User: The target is the DUF6572 domain-containing protein from Cohnella.

Target sequence: MSISESNVVDFIGTDRNENKVYLSISDHLGWTEAEEYNHLLLLQEKLNTYIEFVKSGQIYEDYPDACDKKIEIVLYSKFEISPIVREFLTRAEGFLRELGITLNQITKSE

Starting nanobody, numbered sequentially along the chain: EVQLVESGGGLVQPGGSLRLSCAASGVTSNILAFGWFRQAPGKGREFVATHADNEDYERTNYADSVKGRFTISRDNAGNSVYLQMNSLRAEDTAVYYCLFVLLTPSGRINLIFYWGQGTQVTVSS

A model of the two together, with the target as the first chain:
């Protein structure tokens, strides 16, 4: 499952030490200037799917262990993000924090 | 609603200059990025120049084919953007489109791309 399947959650996991639930996005697409605006549209749709999964309460029906835990979305990117994508993620993080959701981005080295 | 009006295209000889303008109306402070793309006959839309709206990082990118010849800029209000094109070549012949990218969250993430109608640039002797 990946960013190209906008209507699914790629992975959900828990961290007992931090009392957190992680909703991960697997992103293998490139960020060249020719690709990045279509890639941003896919990322938007994926993030909105994850937001709805949380806001609807579906996360708690599917994963009762998520109750009373902090929710973090993690974007795992294969490629280094561009300046436009970095600004998008910064603003998306601000919006998500108002909903009680944190957002993190990790670029896979090599 | 955002409206984009492009102008400044035309016919010019090789080595000449043109300045493209893109005036935006209905734009708020939600601009994520703006820029210029072009499309030559029989080709896909090609990146020319962009500026991301973040003061902490280098934010202006140019296609390699236009570096040193083209300059993107904006007015003080940020609702008009310009492309100064110098030392024009035949391969610069294309329809030039301005782009504004807005991020307007309202219950969801709402990324909106606004494209201008295009302005023709023809470089011919």
């Amino acid at each position: 499952m990946s960013i190209s399947e906008s209507n699914v959650v790629d992975f959900i996991g828990t961290d007992r030490n931090e009392n957190k639930v992680y909703l991960s996005i697997s992103d293998h697409l490139g960020w060249t200037e020719a690709e990045e605006y279509n890639h941003l549209l896919l990322l938007q749709e994926k993030l909105n799917t994850y937001i709805e999964f949380v806001k609807s309460g579906q996360i708690y029906e599917d994963y009762p262990d998520a109750c009373d835990k902090k929710i973090e979305i993690v974007l795992y990117s294969k490629f280094e993000i561009s300046p436009i994508v970095r600004e998008f993620l910064t603003r998306a993080e601000g919006f998500l924090r108002e909903l009680g959701i944190t957002l993190n981005q990790i670029t896979k080295s090599e | 609603e955002v409206q984009l009006v492009e102008s400044g295209g035309g016919l010019v000889q090789p080595g000449g200059s043109l300045r493209l303008s893109c005036a935006a109306s209905g734009v708020t402070s939600n601009i994520l990025a703006f820029g210029w793309f072009r499309q030559a006959p029989g080709k896909g839309r090609e990146f020319v120049a962009t500026h991301a709206d973040n003061e902490d990082y280098e934010r202006t990118n140019y296609a390699d084919s236009v570096k040193g010849r083209f300059t993107i800029s904006r007015d003080n209000a940020g609702n008009s953007v310009y492309l100064q094109m110098n030392s024009l070549r035949a391969e610069d012949t294309a329809v030039y489109y301005c782009l504004f990218v807005l991020l307007t969250p309202s219950g969801r993430i709402n990324l909106i791309f606004y494209w201008g109608q295009g302005t023709q640039v023809t470089v011919s002797s």

Advisor: All the structures and binding outcomes here are computational predictions, and none comes from an assay.

User: What does D53R do in the binder's CDR2?

Advisor: D53R is predicted to be tolerated, with no real change. The backbone of D53 hydrogen-bonds to the target's R91, whereas the arginine loses that bond and only grazes the target's E87. This suggests that neither the bond nor the negative charge is essential. The starting design remains the running best.

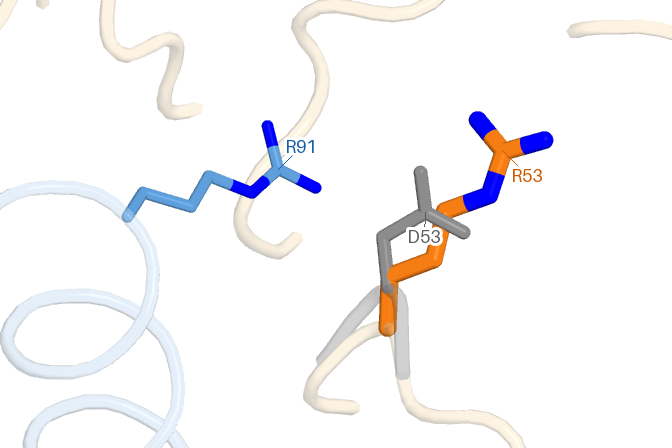
D53R beside the target's R91, with the old side chain in gray, the new one in orange and the target in blue. Only one of the repeated predictions is pictured each time, with dashes for its possible hydrogen bonds; the text goes by what most predictions agree on, which may be fewer bonds.

User: What about L111P in CDR3?

Advisor: L111P brings a large predicted loss and is dropped. The leucine rests against the target's L40, Q44 and F88, and its backbone hydrogen-bonds to Q44. With proline, the binder cannot be placed reliably. Proline has less reach, lacks a backbone NH and restricts the chain's shape, so it may upset both the packing and the bond.

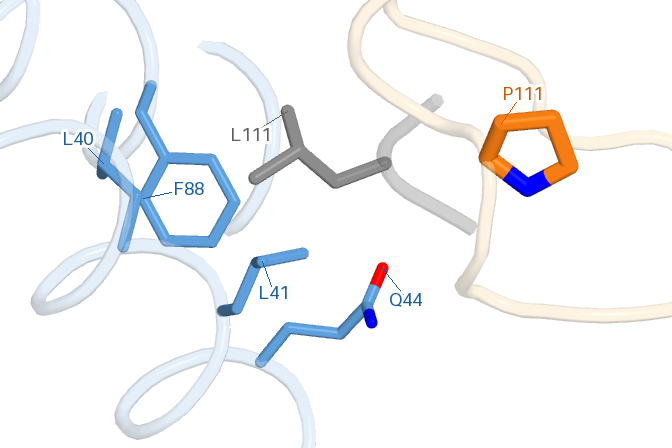
L111P laid onto the earlier pose, with the target's L40, L41, Q44 and F88.

User: How does F34A in CDR1 fare?

Advisor: F34A is predicted to be tolerated, without a gain, so F34 stays. Neither side chain makes lasting contact with the target. Elsewhere, the backbone bond from the binder's D53 to the target's R91 disappears, which again suggests that it is dispensable.

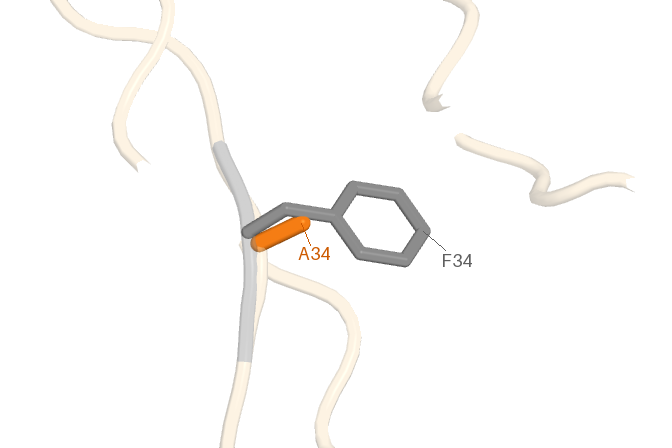
F34A, with no target residue near enough to draw.

User: And L32I, in the same loop?

Advisor: L32I is predicted to be damaging and is not kept. L32 lies against the target's E87, F88 and R91, while the isoleucine design has no dependable pose. The two residues are equal in size and both hydrophobic, so shape is the likely cause: isoleucine branches closer to the backbone and may fit this helical surface less well.

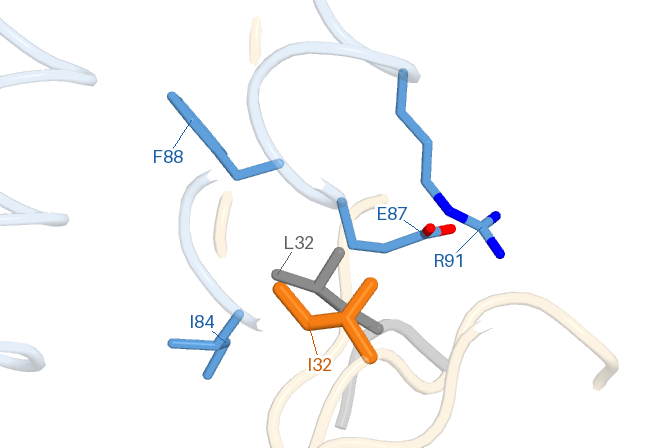
L32I among the target's I84, E87, F88 and R91.

User: What happens with N110G in CDR3?

Advisor: The predicted loss from N110G is large, so N110 stays. The asparagine only brushes the target's Q44, yet with glycine the binder's placement becomes uncertain. That faint contact does not explain the result. Glycine may loosen the backbone between the binder's I109 and L111, both of which engage the target closely.

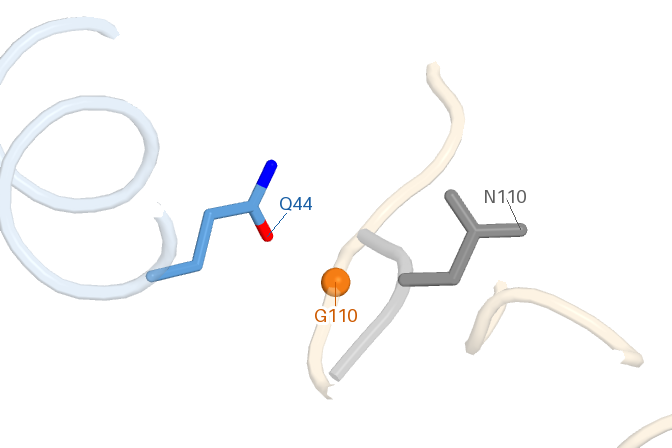
N110G beside the target's Q44.

User: How about I31E in CDR1?

Advisor: I31E gives a predicted loss and is set aside. I31 hydrogen-bonds to the target's R91 through its backbone. Glutamate could in principle pair with that arginine, but no trustworthy pose emerges. The isoleucine may help shape the loop, although the contacts leave the cause open.

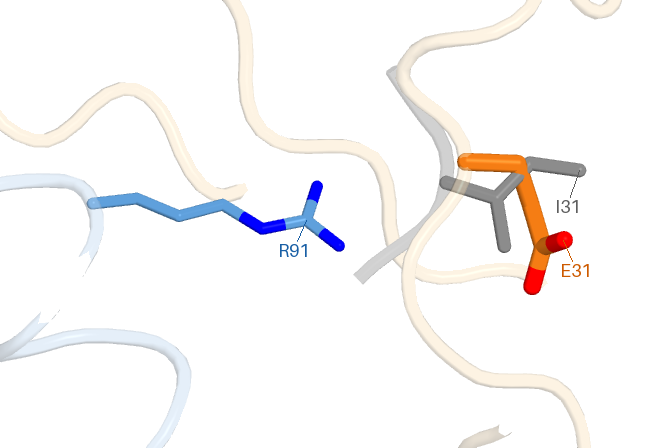
I31E laid onto the earlier pose, with the target's R91.

User: What does E55K do in CDR2?

Advisor: E55K is predicted to be neutral, and the running best is unchanged. Neither glutamate nor lysine touches the target consistently, which probably explains why reversing the charge matters so little.

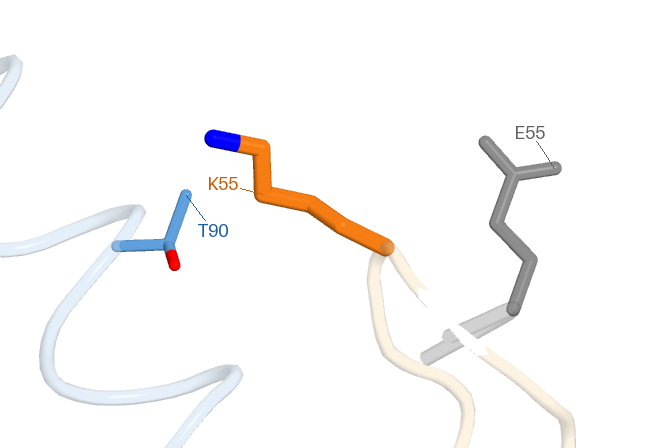
E55K near the target's T90, with the old binder laid onto the new pose.

User: And Y57W, further along CDR2?

Advisor: Y57W is predicted to be tolerated, with no net gain, and is not carried forward. Tyrosine leans on the target's R86, whereas tryptophan meets its P83, I84 and E87. The binder's R59 gains a salt bridge to the target's E36 and a hydrogen bond to its S82, and the binder's A33 switches from the target's I84 to Y37. Meanwhile, the binder's L32 and F37 lose touch with the target's R91 and Y37, respectively. These changes appear to cancel out.

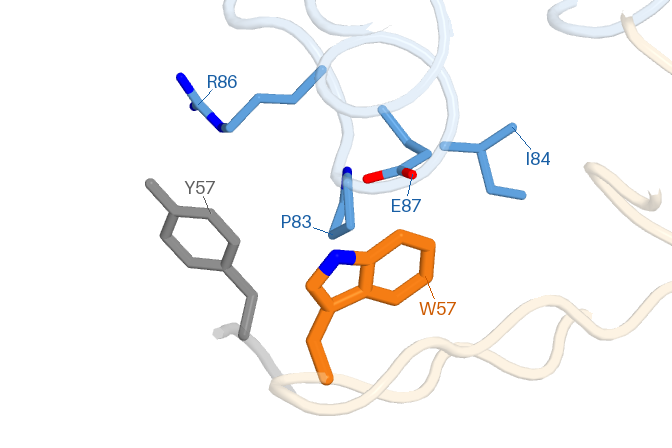
Y57W with the target's P83, I84, R86 and E87.

User: What comes of L103N in CDR3?

Advisor: L103N is predicted to be severely damaging, so the starting design remains the running best. L103 sits against the target's F88 and R91, and the asparagine design finds no reliable pose. A polar amide is probably a poor substitute for leucine next to an aromatic ring and the hydrocarbon stem of an arginine.

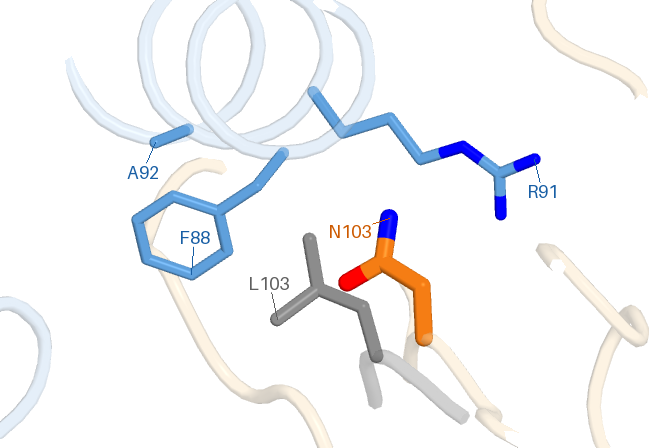
L103N laid onto the earlier pose, with the target's F88, R91 and A92.

User: What about P105L, in the same loop?

Advisor: P105L brings a large predicted gain, and this design becomes the running best. Proline contacts the target's F95, and leucine keeps that contact while also reaching the target's R91. The longer nonpolar side chain probably covers more of this helix face, extending the patch made by the binder's L103. Releasing proline's backbone constraint may also help.

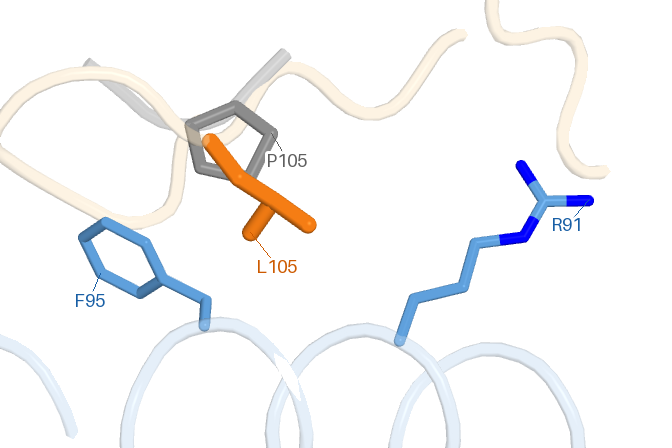
P105L with the target's R91 and F95.

User: On that design, what does L99A in CDR3 do?

Advisor: L99A is predicted to be damaging, so L99 stays. In the running best, the leucine touches the target's Y37, while alanine makes no lasting contact. Shortening the side chain likely removes useful hydrophobic packing against the tyrosine ring.

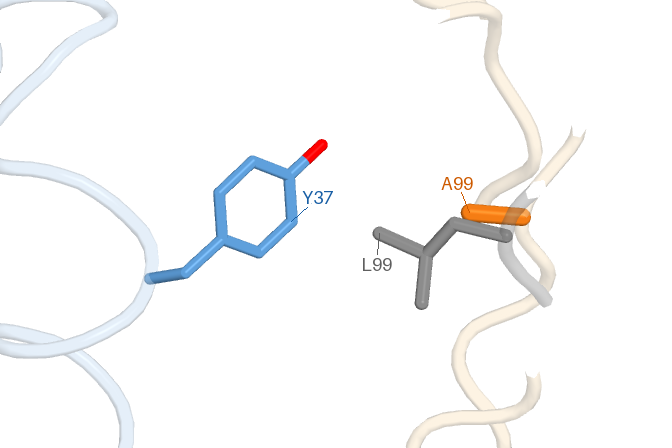
L99A beside the target's Y37.

User: How does N54G in CDR2 fare?

Advisor: N54G yields neither a predicted gain nor a loss and is not adopted. N54 lies against the target's E87 and hydrogen-bonds to it, whereas glycine scarcely reaches it. The bond seems to add little, perhaps because water can satisfy the same polar groups.

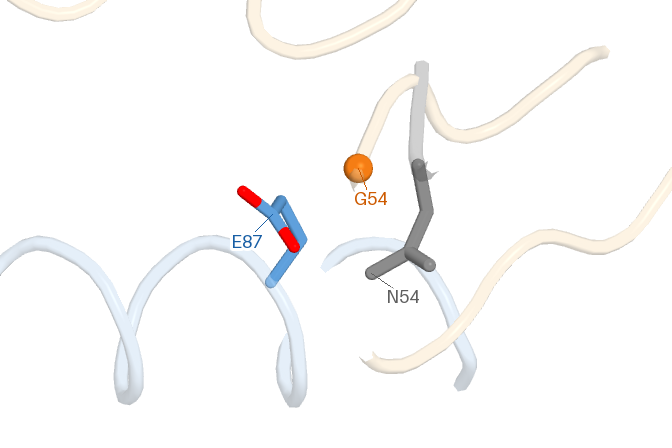
N54G beside the target's E87.

User: And A52V, nearby?

Advisor: A52V is predicted to be advantageous, and it joins P105L in the running best. Alanine contacts the target's P83 and I84, and valine retains both while extending to its E87. The extra methyl groups plausibly fill spare room at the start of this target helix.

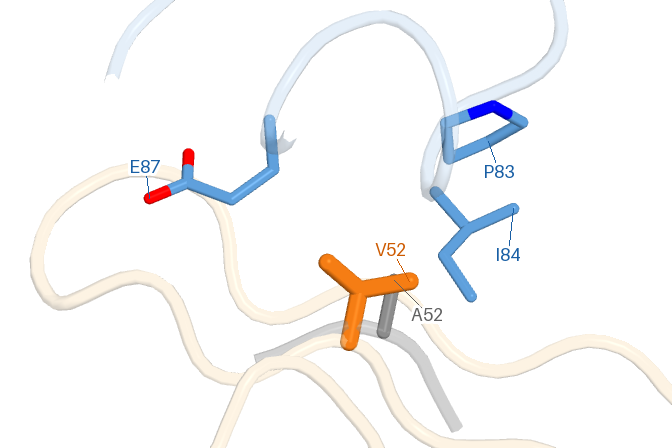
A52V with the target's P83, I84 and E87.

User: What does T104I do in CDR3?

Advisor: T104I is predicted to be tolerated but brings no gain, so T104 stays. Although the position lies between the binder's L103 and L105, neither threonine nor isoleucine engages the target steadily. Added hydrophobicity seems of little use without a surface to meet.

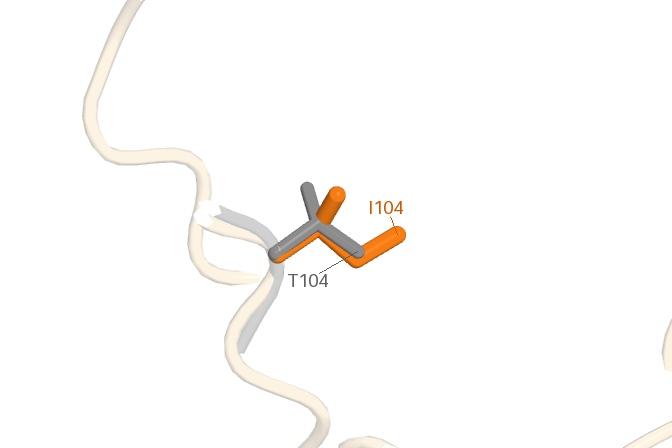
T104I, with no target residue near enough to draw.

User: What happens with L105R?

Advisor: L105R causes a large predicted loss, and the leucine is retained. Arginine still contacts the target's F95 and forms a salt bridge with its E98, and the binder's I109 gains contact with the target's A92. However, leucine's packing against the target's R91 is gone. Proline lacks it too, which suggests that this contact underlies leucine's advantage. A positive charge near R91 may cost something as well, and the salt bridge apparently cannot compensate.

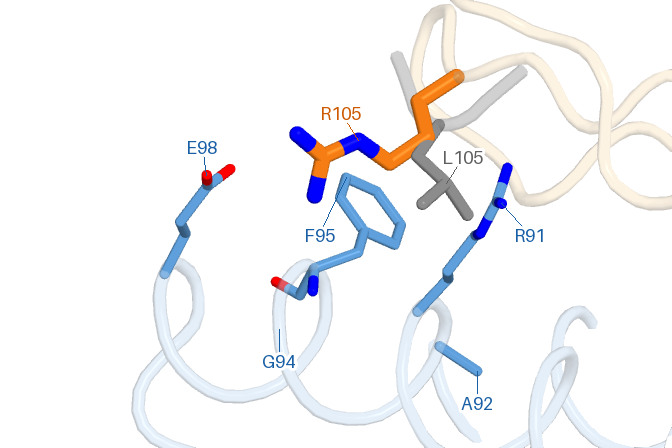
L105R with the target's R91, A92, G94, F95 and E98.

User: How does Y57W behave on the current running best?

Advisor: Y57W is again predicted to be neutral and is left out. In this background, neither tyrosine nor tryptophan holds a contact with the target, so position 57 appears peripheral.

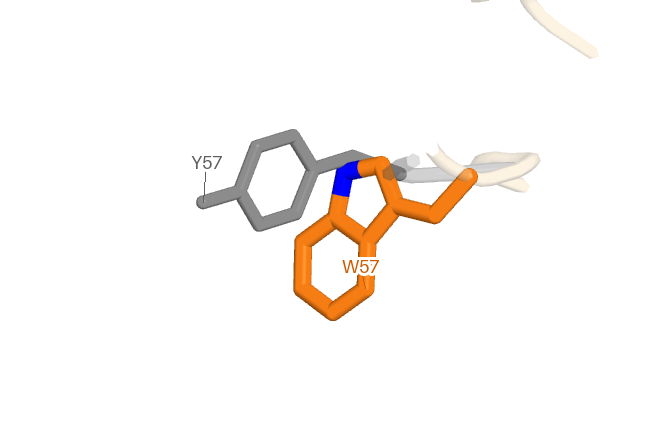
Y57W, with no target residue close enough to show.

User: And N110T in CDR3?

Advisor: N110T is predicted to be tolerated, leaving the running best as it is. Threonine, like asparagine, only skims the target's Q44. Set beside the large predicted loss with glycine, this suggests that the position needs a side chain to restrain the backbone more than it needs asparagine's amide.

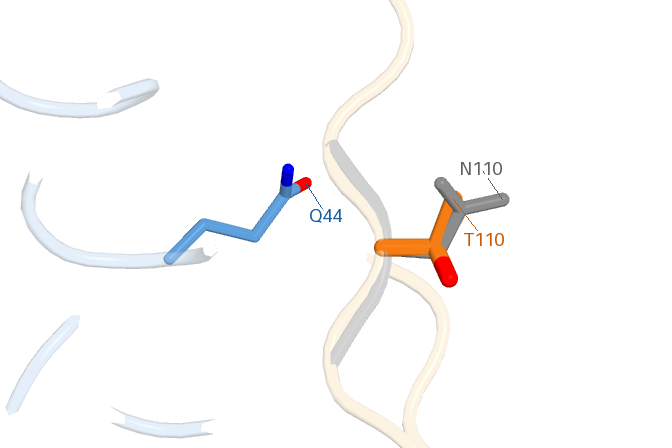
N110T beside the target's Q44.

User: Which design is best overall, and what does this target want from a binder?

Advisor: The best design carries A52V and P105L, a large predicted gain over the start, and its interface is modelled with confidence.

Final sequence: EVQLVESGGGLVQPGGSLRLSCAASGVTSNILAFGWFRQAPGKGREFVATHVDNEDYERTNYADSVKGRFTISRDNAGNSVYLQMNSLRAEDTAVYYCLFVLLTLSGRINLIFYWGQGTQVTVSS

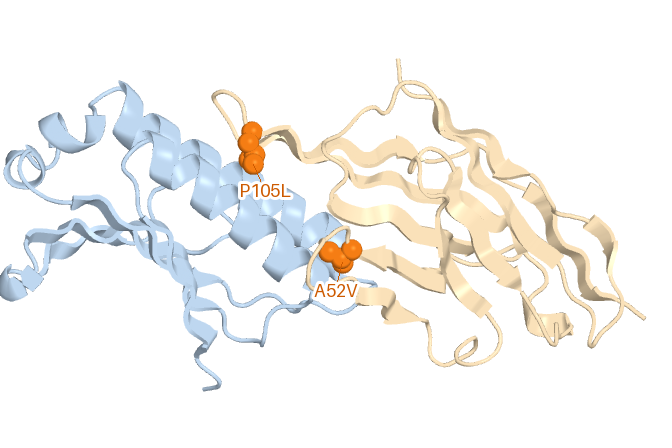
The whole final complex, with the target in pale blue, the binder in pale orange and the side chains from A52V and P105L as orange spheres.

The predictions favor nonpolar side chains fitted closely to the target's helices. Along the target's E87, F88, R91 and F95, they favor leucine at binder positions 32, 103 and 105. Valine is preferred to alanine at binder position 52, against the target's P83, I84 and E87, and leucine to alanine at 99, against its Y37.

The binder's L111 appears to be another anchor, meeting the target's L40, L41 and F88 and bonding through its backbone to Q44. Nearby, the binder's I109 and F113 add hydrophobic packing, and its R108 forms a salt bridge with the target's E45, though no replacement tests these positions.

In the binder, the predictions argue against glutamate at 31, isoleucine at 32, asparagine at 103, arginine or proline at 105, glycine at 110 and proline at 111. The replacements at 34, 53, 54, 55, 57 and 104 make little difference. Both predicted gains come with a nonpolar side chain that keeps its existing contacts and reaches a little further, whereas the designs that add a salt bridge show no predicted gain.